The surface this nanobody covers is a largely nonpolar patch, edged with charged residues and assembled from short helices, strands, loops and the chain's C-terminal tail. It belongs to a CENP-V/GFA domain-containing protein from leotiomyceta, and the sequence shown may be just one domain.

Target: MSSGSCWCGNIKYEFDGDSKHVILCHCLTCQKISGATNTANIPVARDKLTVTSGSPKSHTEKHEDGFNLTKFFCGDCGTTLYKQADADMFATVSLVQAGTLDGPAKDKISQPSAELNVKVRQPWLAEVGAAAQKQGFV

Starting nanobody: EVQLVESGGGLVQPGRSLTLSCAASGFLSEFNPVGWYRQAPGKQRELVAAIVYGLIVYADSVKGRFTISRDNAKNSIYLQMNSLRPEDTALYYCAAGVNRRRKLEIYWGQGTQVTVSS

Backbone model:
């Protein structure tokens, strides 16, 4: 059981999953959502992710690759907790933002297994170890 | 152009097993996500199983009975279906995501029929 929260602590979530995969995404949307160079994403089955405290707000926009992306965030402090895409099989998961993990789960964040959209990675960022380098989402 | 071709469907008795295969025309390692959907007559297409960036997801109705796998060396996606029930009767579709022309596109096969009946 892993858990996480927003910066102010008003929203808390838990998930019961066995995913060890962390995916970095450098796409332009992720740059805007994070206010950083990328997002670190942990895919979690949607029926295994539960918000246990508070109620996140959501915002949906069309991603530059044509699917709709919804971010779920705290309306008080602005922290994005997870994202969901509506493209077919992606609709089966939530993408938990790794930086919002708490407790033991925070200490167990795996090295990314893949980097997506490396065509727009900031040029001063090096490749992460043995992570697969994908020009787009695949 | 990406092509997905399913095989392995057929008529089987309840309680038996089938393995569905899906052959991809490109390097499967470039495909993410991958999965299986099914559509019974008069019903909407529903997810059966998917592999999404290494996470495996199953519909509740098939958990413990079906197993999805992929073999990138063989460019194939598999669905092992055990303990088949009449309600598993459907046309089964393979699906795979690929980045084409800087867009994520989901490609679908034509389907393979599975009929479970005594």
């Amino acid at each position: 059981m892993s858990s996480g929260s927003c910066w102010c602590g008003n929203i808390k979530y838990e998930f019961d999953g066995d995913s060890k995969h962390v995916i970095l995404c450098h796409c332009l949307t992720c740059q805007k959502i994070s206010g950083a160079t990328n997002t670190a994403n942990i895919p979690v089955a949607r029926d295994k992710l539960t918000v246990t405290s508070g109620s996140p707000k959501s915002h949906t926009e069309k991603h530059e690759d044509g699917f709709n992306l919804t971010k779920f965030f705290c309306g008080d402090c602005g922290t994005t907790l997870y994202k969901q895409a509506d493209a077919d099989m992606f609709a089966t998961v939530s993408l938990v933002q790794a930086g919002t993990l708490d407790g033991p789960a925070k200490d167990k964040i795996s090295q990314p297994s893949a980097e997506l959209n490396v065509k727009v990675r900031q040029p001063w960022l090096a490749e992460v170890g043995a992570a697969a380098q994908k020009q787009g989402f695949v | 152009e990406v092509q997905l071709v399913e095989s392995g469907g057929g008529l089987v008795q309840p309680g038996r097993s089938l393995t569905l295969s899906c052959a991809a025309s490109g390097f499967l390692s470039e495909f993410n996500p991958v999965g299986w959907y099914r559509q019974a007559p008069g019903k909407q297409r529903e997810l059966v199983a998917a592999i999404v960036y290494g996470l495996i997801v199953y519909a509740d109705s098939v958990k413990g009975r079906f197993t999805i796998s992929r073999d990138n060396a063989k460019n194939s996606i598999y669905l092992q279906m055990n303990s088949l029930r009449p309600e598993d009767t459907a046309l089964y579709y393979c699906a795979a995501g690929v980045n084409r022309r800087r867009k994520l596109e989901i490609y679908w096969g034509q389907g393979t029929q599975v009929t479970v009946s005594s």

Numbering runs sequentially along each chain and follows no antibody scheme. Every structure and binding verdict here is computed; nothing is measured.

What happens when V52F puts an aromatic ring in the binder's CDR2? The candidate scores below the starting design, which remains the running best. Val52 rests against the target's Phe90 and Val93. Phenylalanine cannot be placed reliably, so crowding is a plausible but unconfirmed explanation.

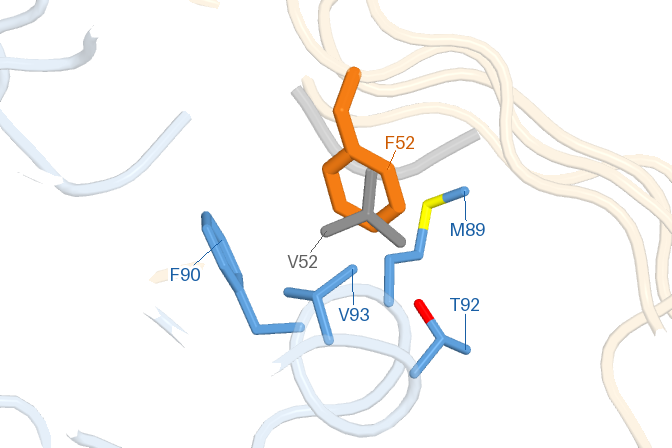
V52F, with the old side chain gray, the new one orange, and target Met89, Phe90, Thr92 and Val93 blue. Here and below, any dashes link polar atoms that lie close in one sampled model; the description keeps to bonds found in a majority of the models.

Does branching matter in CDR3, as with L104I? The change is predicted to be tolerated, without benefit, and is not kept. Both isomers touch target Phe67 and Phe90. Isoleucine adds target Phe137, and binder Asn99 reaches target Gly136, so extra contacts need not mean a better design.

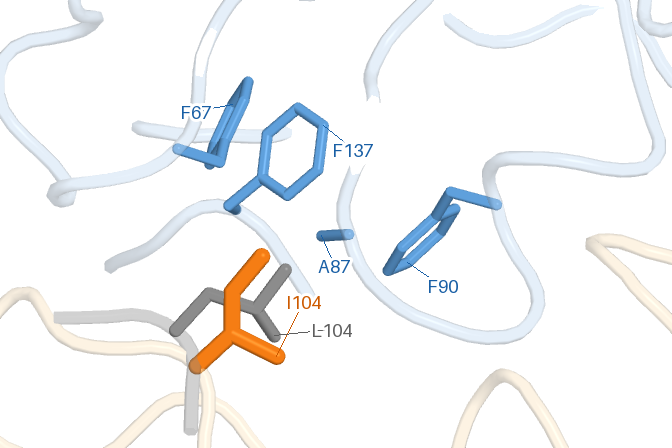
L104I beside target Phe67, Phe90 and Phe137.

What does V34F do in CDR1? It is strongly favored by the calculation and enters the running best. Either residue only grazes target Met89, so direct contact does not explain the gain. Nearby, binder Phe31 gains target Ser113 and Ala114, and binder Ser29 hydrogen-bonds to target Lys134 through its side chain instead of its backbone. The ring may act by repositioning the loop.

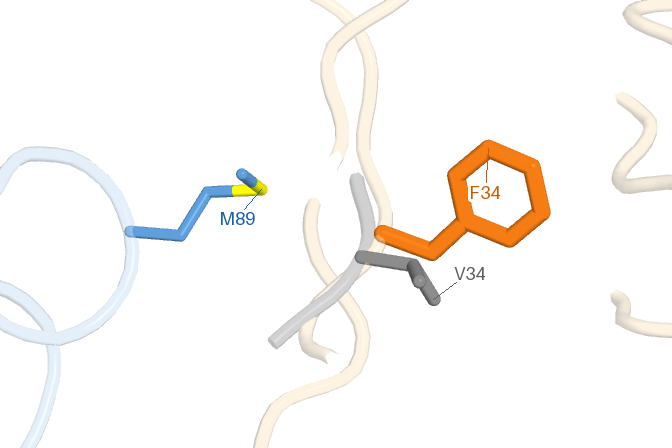
V34F near target Met89.

How much does a CDR2 hydroxyl count when Y53F removes it? The candidate scores level with the running best, and tyrosine stays. Both rings lie against target Ile23, Pro43 and Phe90, with phenylalanine also reaching Leu95 and Leu116. The ring appears to do most of the work.

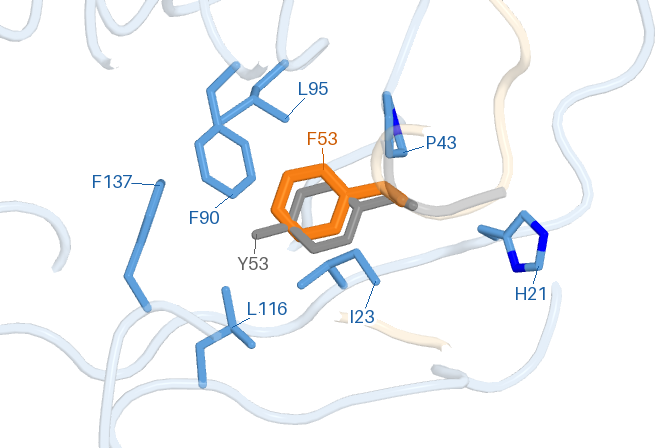
Y53F among target Ile23, Pro43, Phe90, Leu95 and Leu116.

And A95Y, at the base of CDR3? It is predicted to be severely damaging and is dropped. Tyrosine presses on target Met89, which alanine only brushed, but binder Tyr37 and Ala50 lose that methionine and binder Pro33 loses target Phe90. The bulk probably disrupts a cradle around Met89, and a new salt bridge from binder Arg45 to target Asp88 does not compensate.

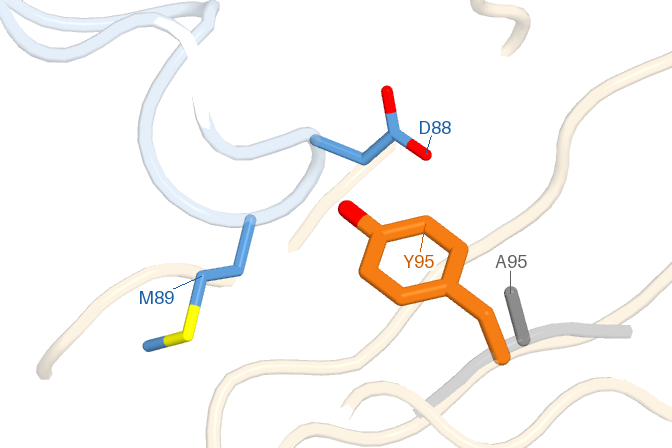
A95Y beside target Asp88 and Met89.

What follows when S29A makes a small CDR1 residue nonpolar? The candidate is inferior by the score, so serine stays. Alanine cannot make serine's side-chain hydrogen bond to target Lys134 and hardly reaches it. That loss seems to outweigh new packing elsewhere on target Thr92, Leu116 and Val138.

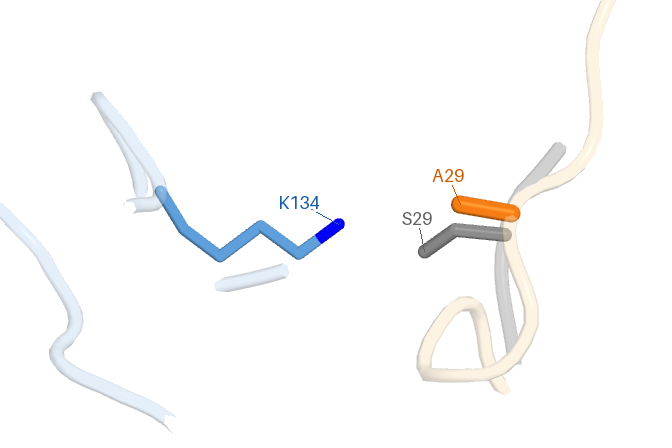
S29A next to target Lys134.

Is one positive residue like another in CDR3, as with K103R? The calculation has no real preference, and lysine remains. Both only skim target Asp65, with no salt bridge, and arginine also brushes Gly66. This position looks peripheral.

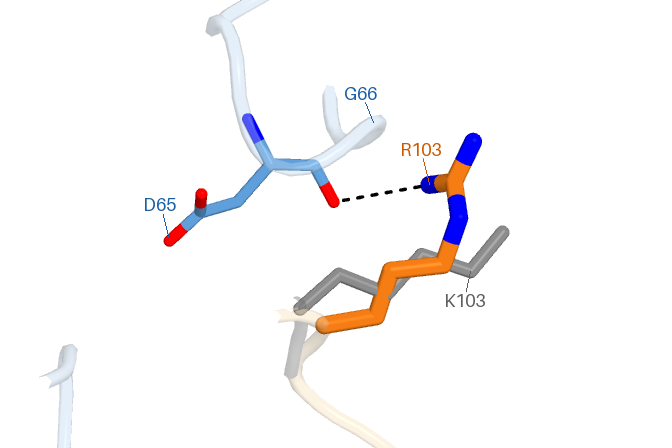
K103R near target Asp65 and Gly66.

What if G35L gives a CDR1 glycine a side chain? The candidate scores far below the running best and is discarded. Gly35 lies just within reach of target Met89, and the leucine version yields no dependable binding arrangement. Glycine may leave space that the methionine needs.

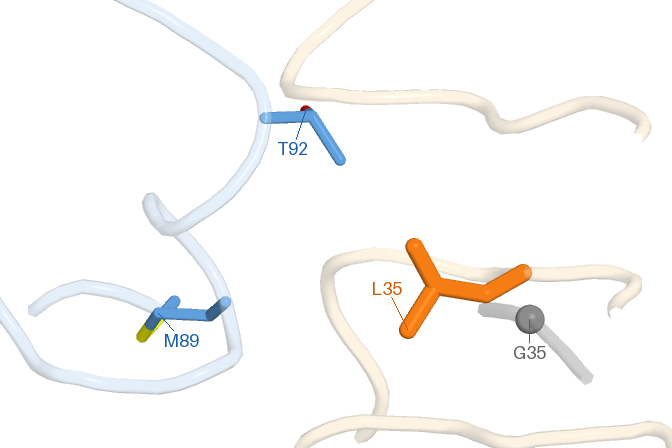
G35L near target Met89 and Thr92.

What about the same substitution in CDR3, G97L? It is expected to enhance affinity and joins V34F in the running best. Glycine scarcely met target Met89 and Val138, whereas leucine settles against Asp88, Met89 and Phe90. Binder Pro33 also gains target Val138. Leucine probably fills a gap and shields nonpolar target surface from water.

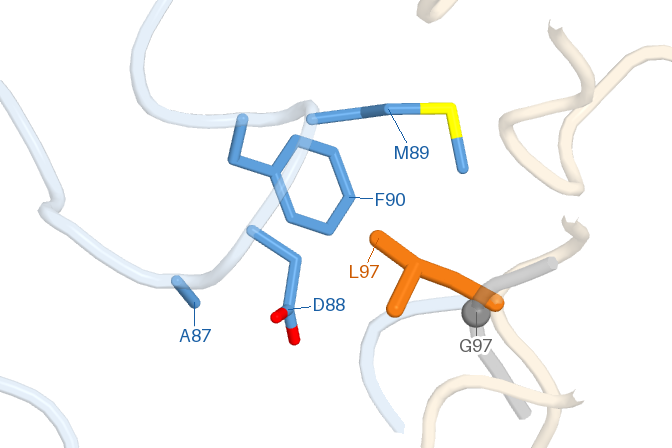
G97L with target Asp88, Met89 and Phe90.

How does the design respond when Y58S removes a CDR2 ring? The score is essentially unmoved, and tyrosine is retained. Neither residue makes a lasting contact with the target, which likely explains the indifference.

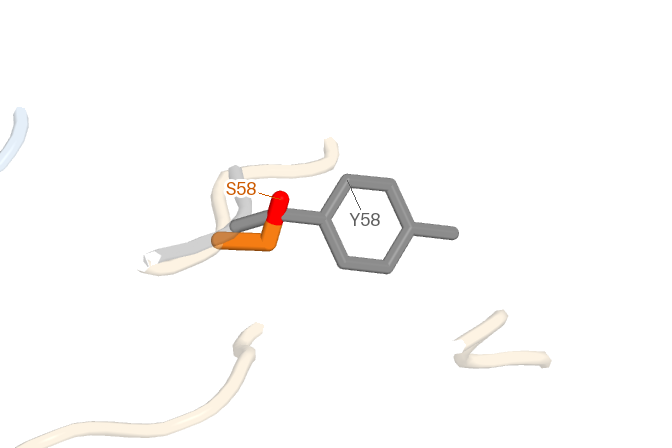
Y58S, with no target residue close enough to draw.

How does position 52 take an aliphatic replacement, V52L? The change is heavily disfavored by the calculation, and valine stays. Valine now touches target Met89, Phe90 and Val93; leucine keeps only the last two, and binder Leu97 loses Met89 too. Together with V52F, this suggests a tight site suited to a small, branched side chain.

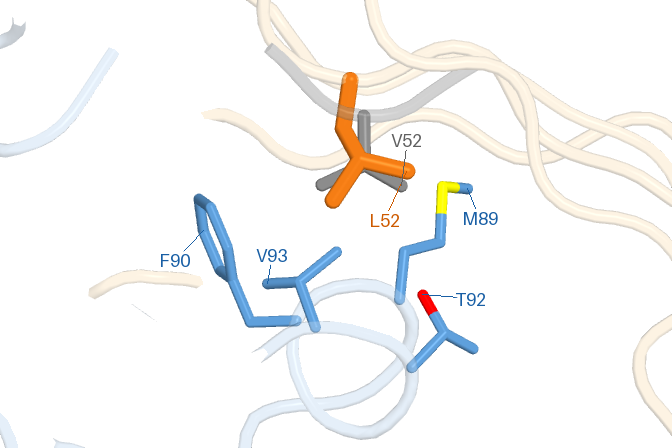
V52L beside target Met89, Phe90 and Val93.

What happens if F34V now restores the original valine in CDR1? The reversal is predicted to be neutral, and Phe34 stays in the running best. Both residues again only graze target Met89. The contacts do not explain why the earlier large advantage vanishes, though Leu97 may now supply similar support. The value of a change can depend on the sequence around it.

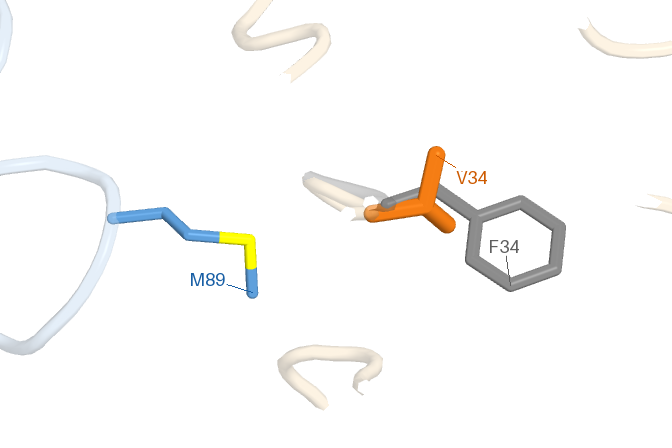
F34V near target Met89.

What does a longer, charged CDR3 residue bring with N99R? The candidate roughly ties the running best and is not adopted. Asparagine touches target Val138 and hydrogen-bonds to its backbone, while arginine lies along Gln135 and Gly136 instead. One hold on the target's tail apparently substitutes for another.

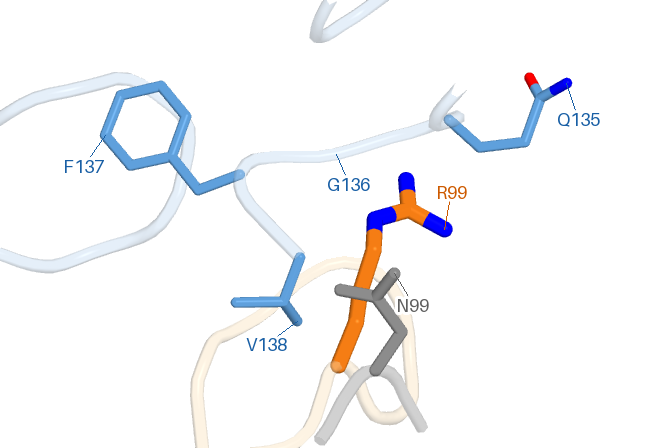
N99R along target Gln135, Gly136, Phe137 and Val138.

How does F31T, a small polar residue for a CDR1 ring, compare? It is expected to reduce affinity, so phenylalanine remains. The ring spans target His21, Ile23, Ser113, Ala114, Ala132 and Lys134, while threonine reaches only Lys134 and Val138. It is probably too small to cover this broad patch.

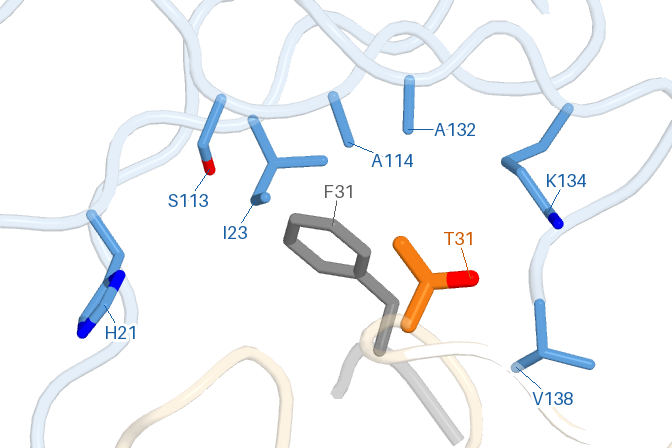
F31T among target His21, Ile23, Ser113, Ala114, Ala132, Lys134 and Val138.

What comes of shortening a CDR2 side chain with L55V? The candidate is superior by the score and becomes the running best. Valine keeps target Pro43, Val44 and Val93 and trades Ser19 for Ala45, which binder Val57 now touches as well. The shorter side chain may let CDR2 sit closer to this target strand.

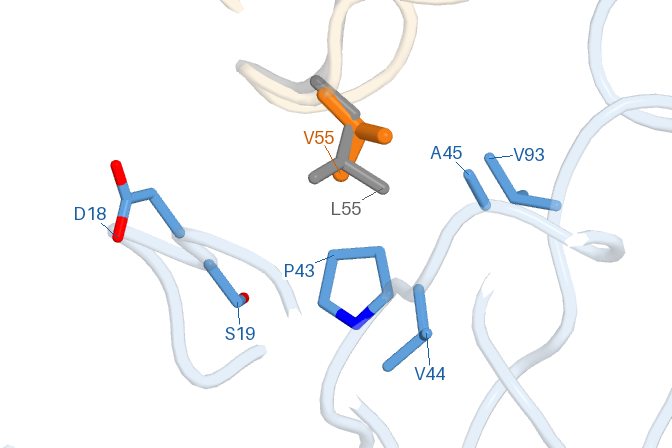
L55V with target Ser19, Pro43, Val44, Ala45 and Val93.

Does ring size matter in CDR2, as with Y53W? The change is predicted to be tolerated but brings no advantage, and tyrosine stays. Tryptophan keeps target Ile23, Pro43 and Phe90, adding Leu95, Leu116 and a backbone hydrogen bond to Ser19. It loses the hydrogen bond that tyrosine now makes to the backbone of target Phe137, so gains and losses may cancel.

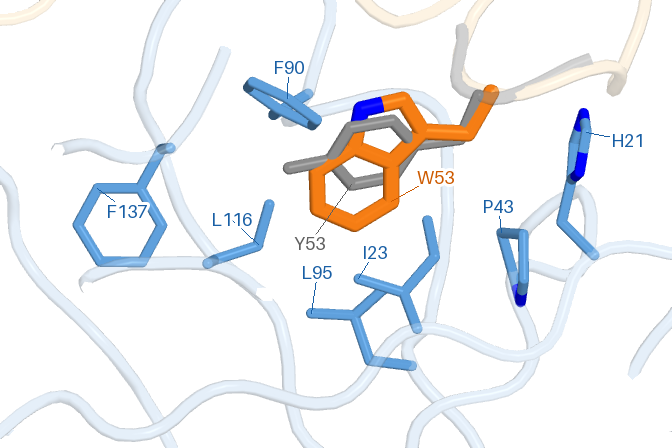
Y53W among target Ile23, Pro43, Phe90, Leu95, Leu116 and Phe137.

The best design overall carries V34F, L55V and G97L. It scores far above the start, and its interface is predicted with confidence.

Final nanobody: EVQLVESGGGLVQPGRSLTLSCAASGFLSEFNPFGWYRQAPGKQRELVAAIVYGVIVYADSVKGRFTISRDNAKNSIYLQMNSLRPEDTALYYCAALVNRRRKLEIYWGQGTQVTVSS

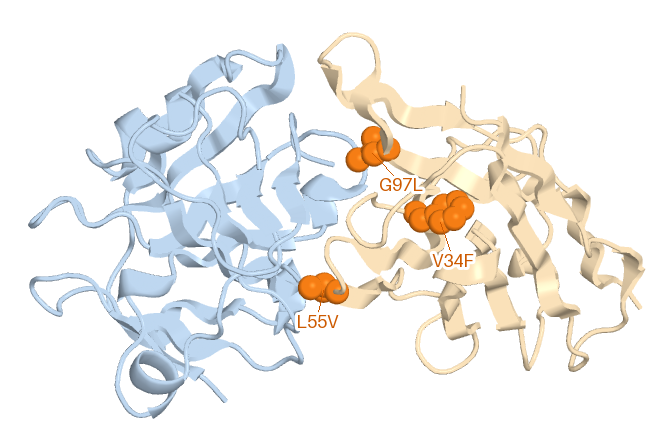
The final complex, with the target pale blue, the binder pale orange, and the V34F, L55V and G97L side chains as orange spheres.

What, then, does this target want from a binder? The predictions favor a close nonpolar fit around its Met89 and Phe90, supplied by binder Pro33, Tyr37, Ala50, Val52 and Leu97. Added bulk is favored at binder position 97, but the larger residues tried at 35, 52 and 95 are best avoided, even though all four positions lie near the same methionine.

Around that center, the predictions favor a broad ring at binder position 31, a hydrogen-bonding serine at 29 facing target Lys134, and a compact valine at 55 against target Pro43 to Ala45. Binder position 53 accepts all three aromatics tried, and phenylalanine at 34 shows its advantage only before Leu97 is present. The alternatives tried at 58, 99, 103 and 104 make little computed difference. Throughout, how well a side chain fits its site appears to matter more than how many target residues it touches.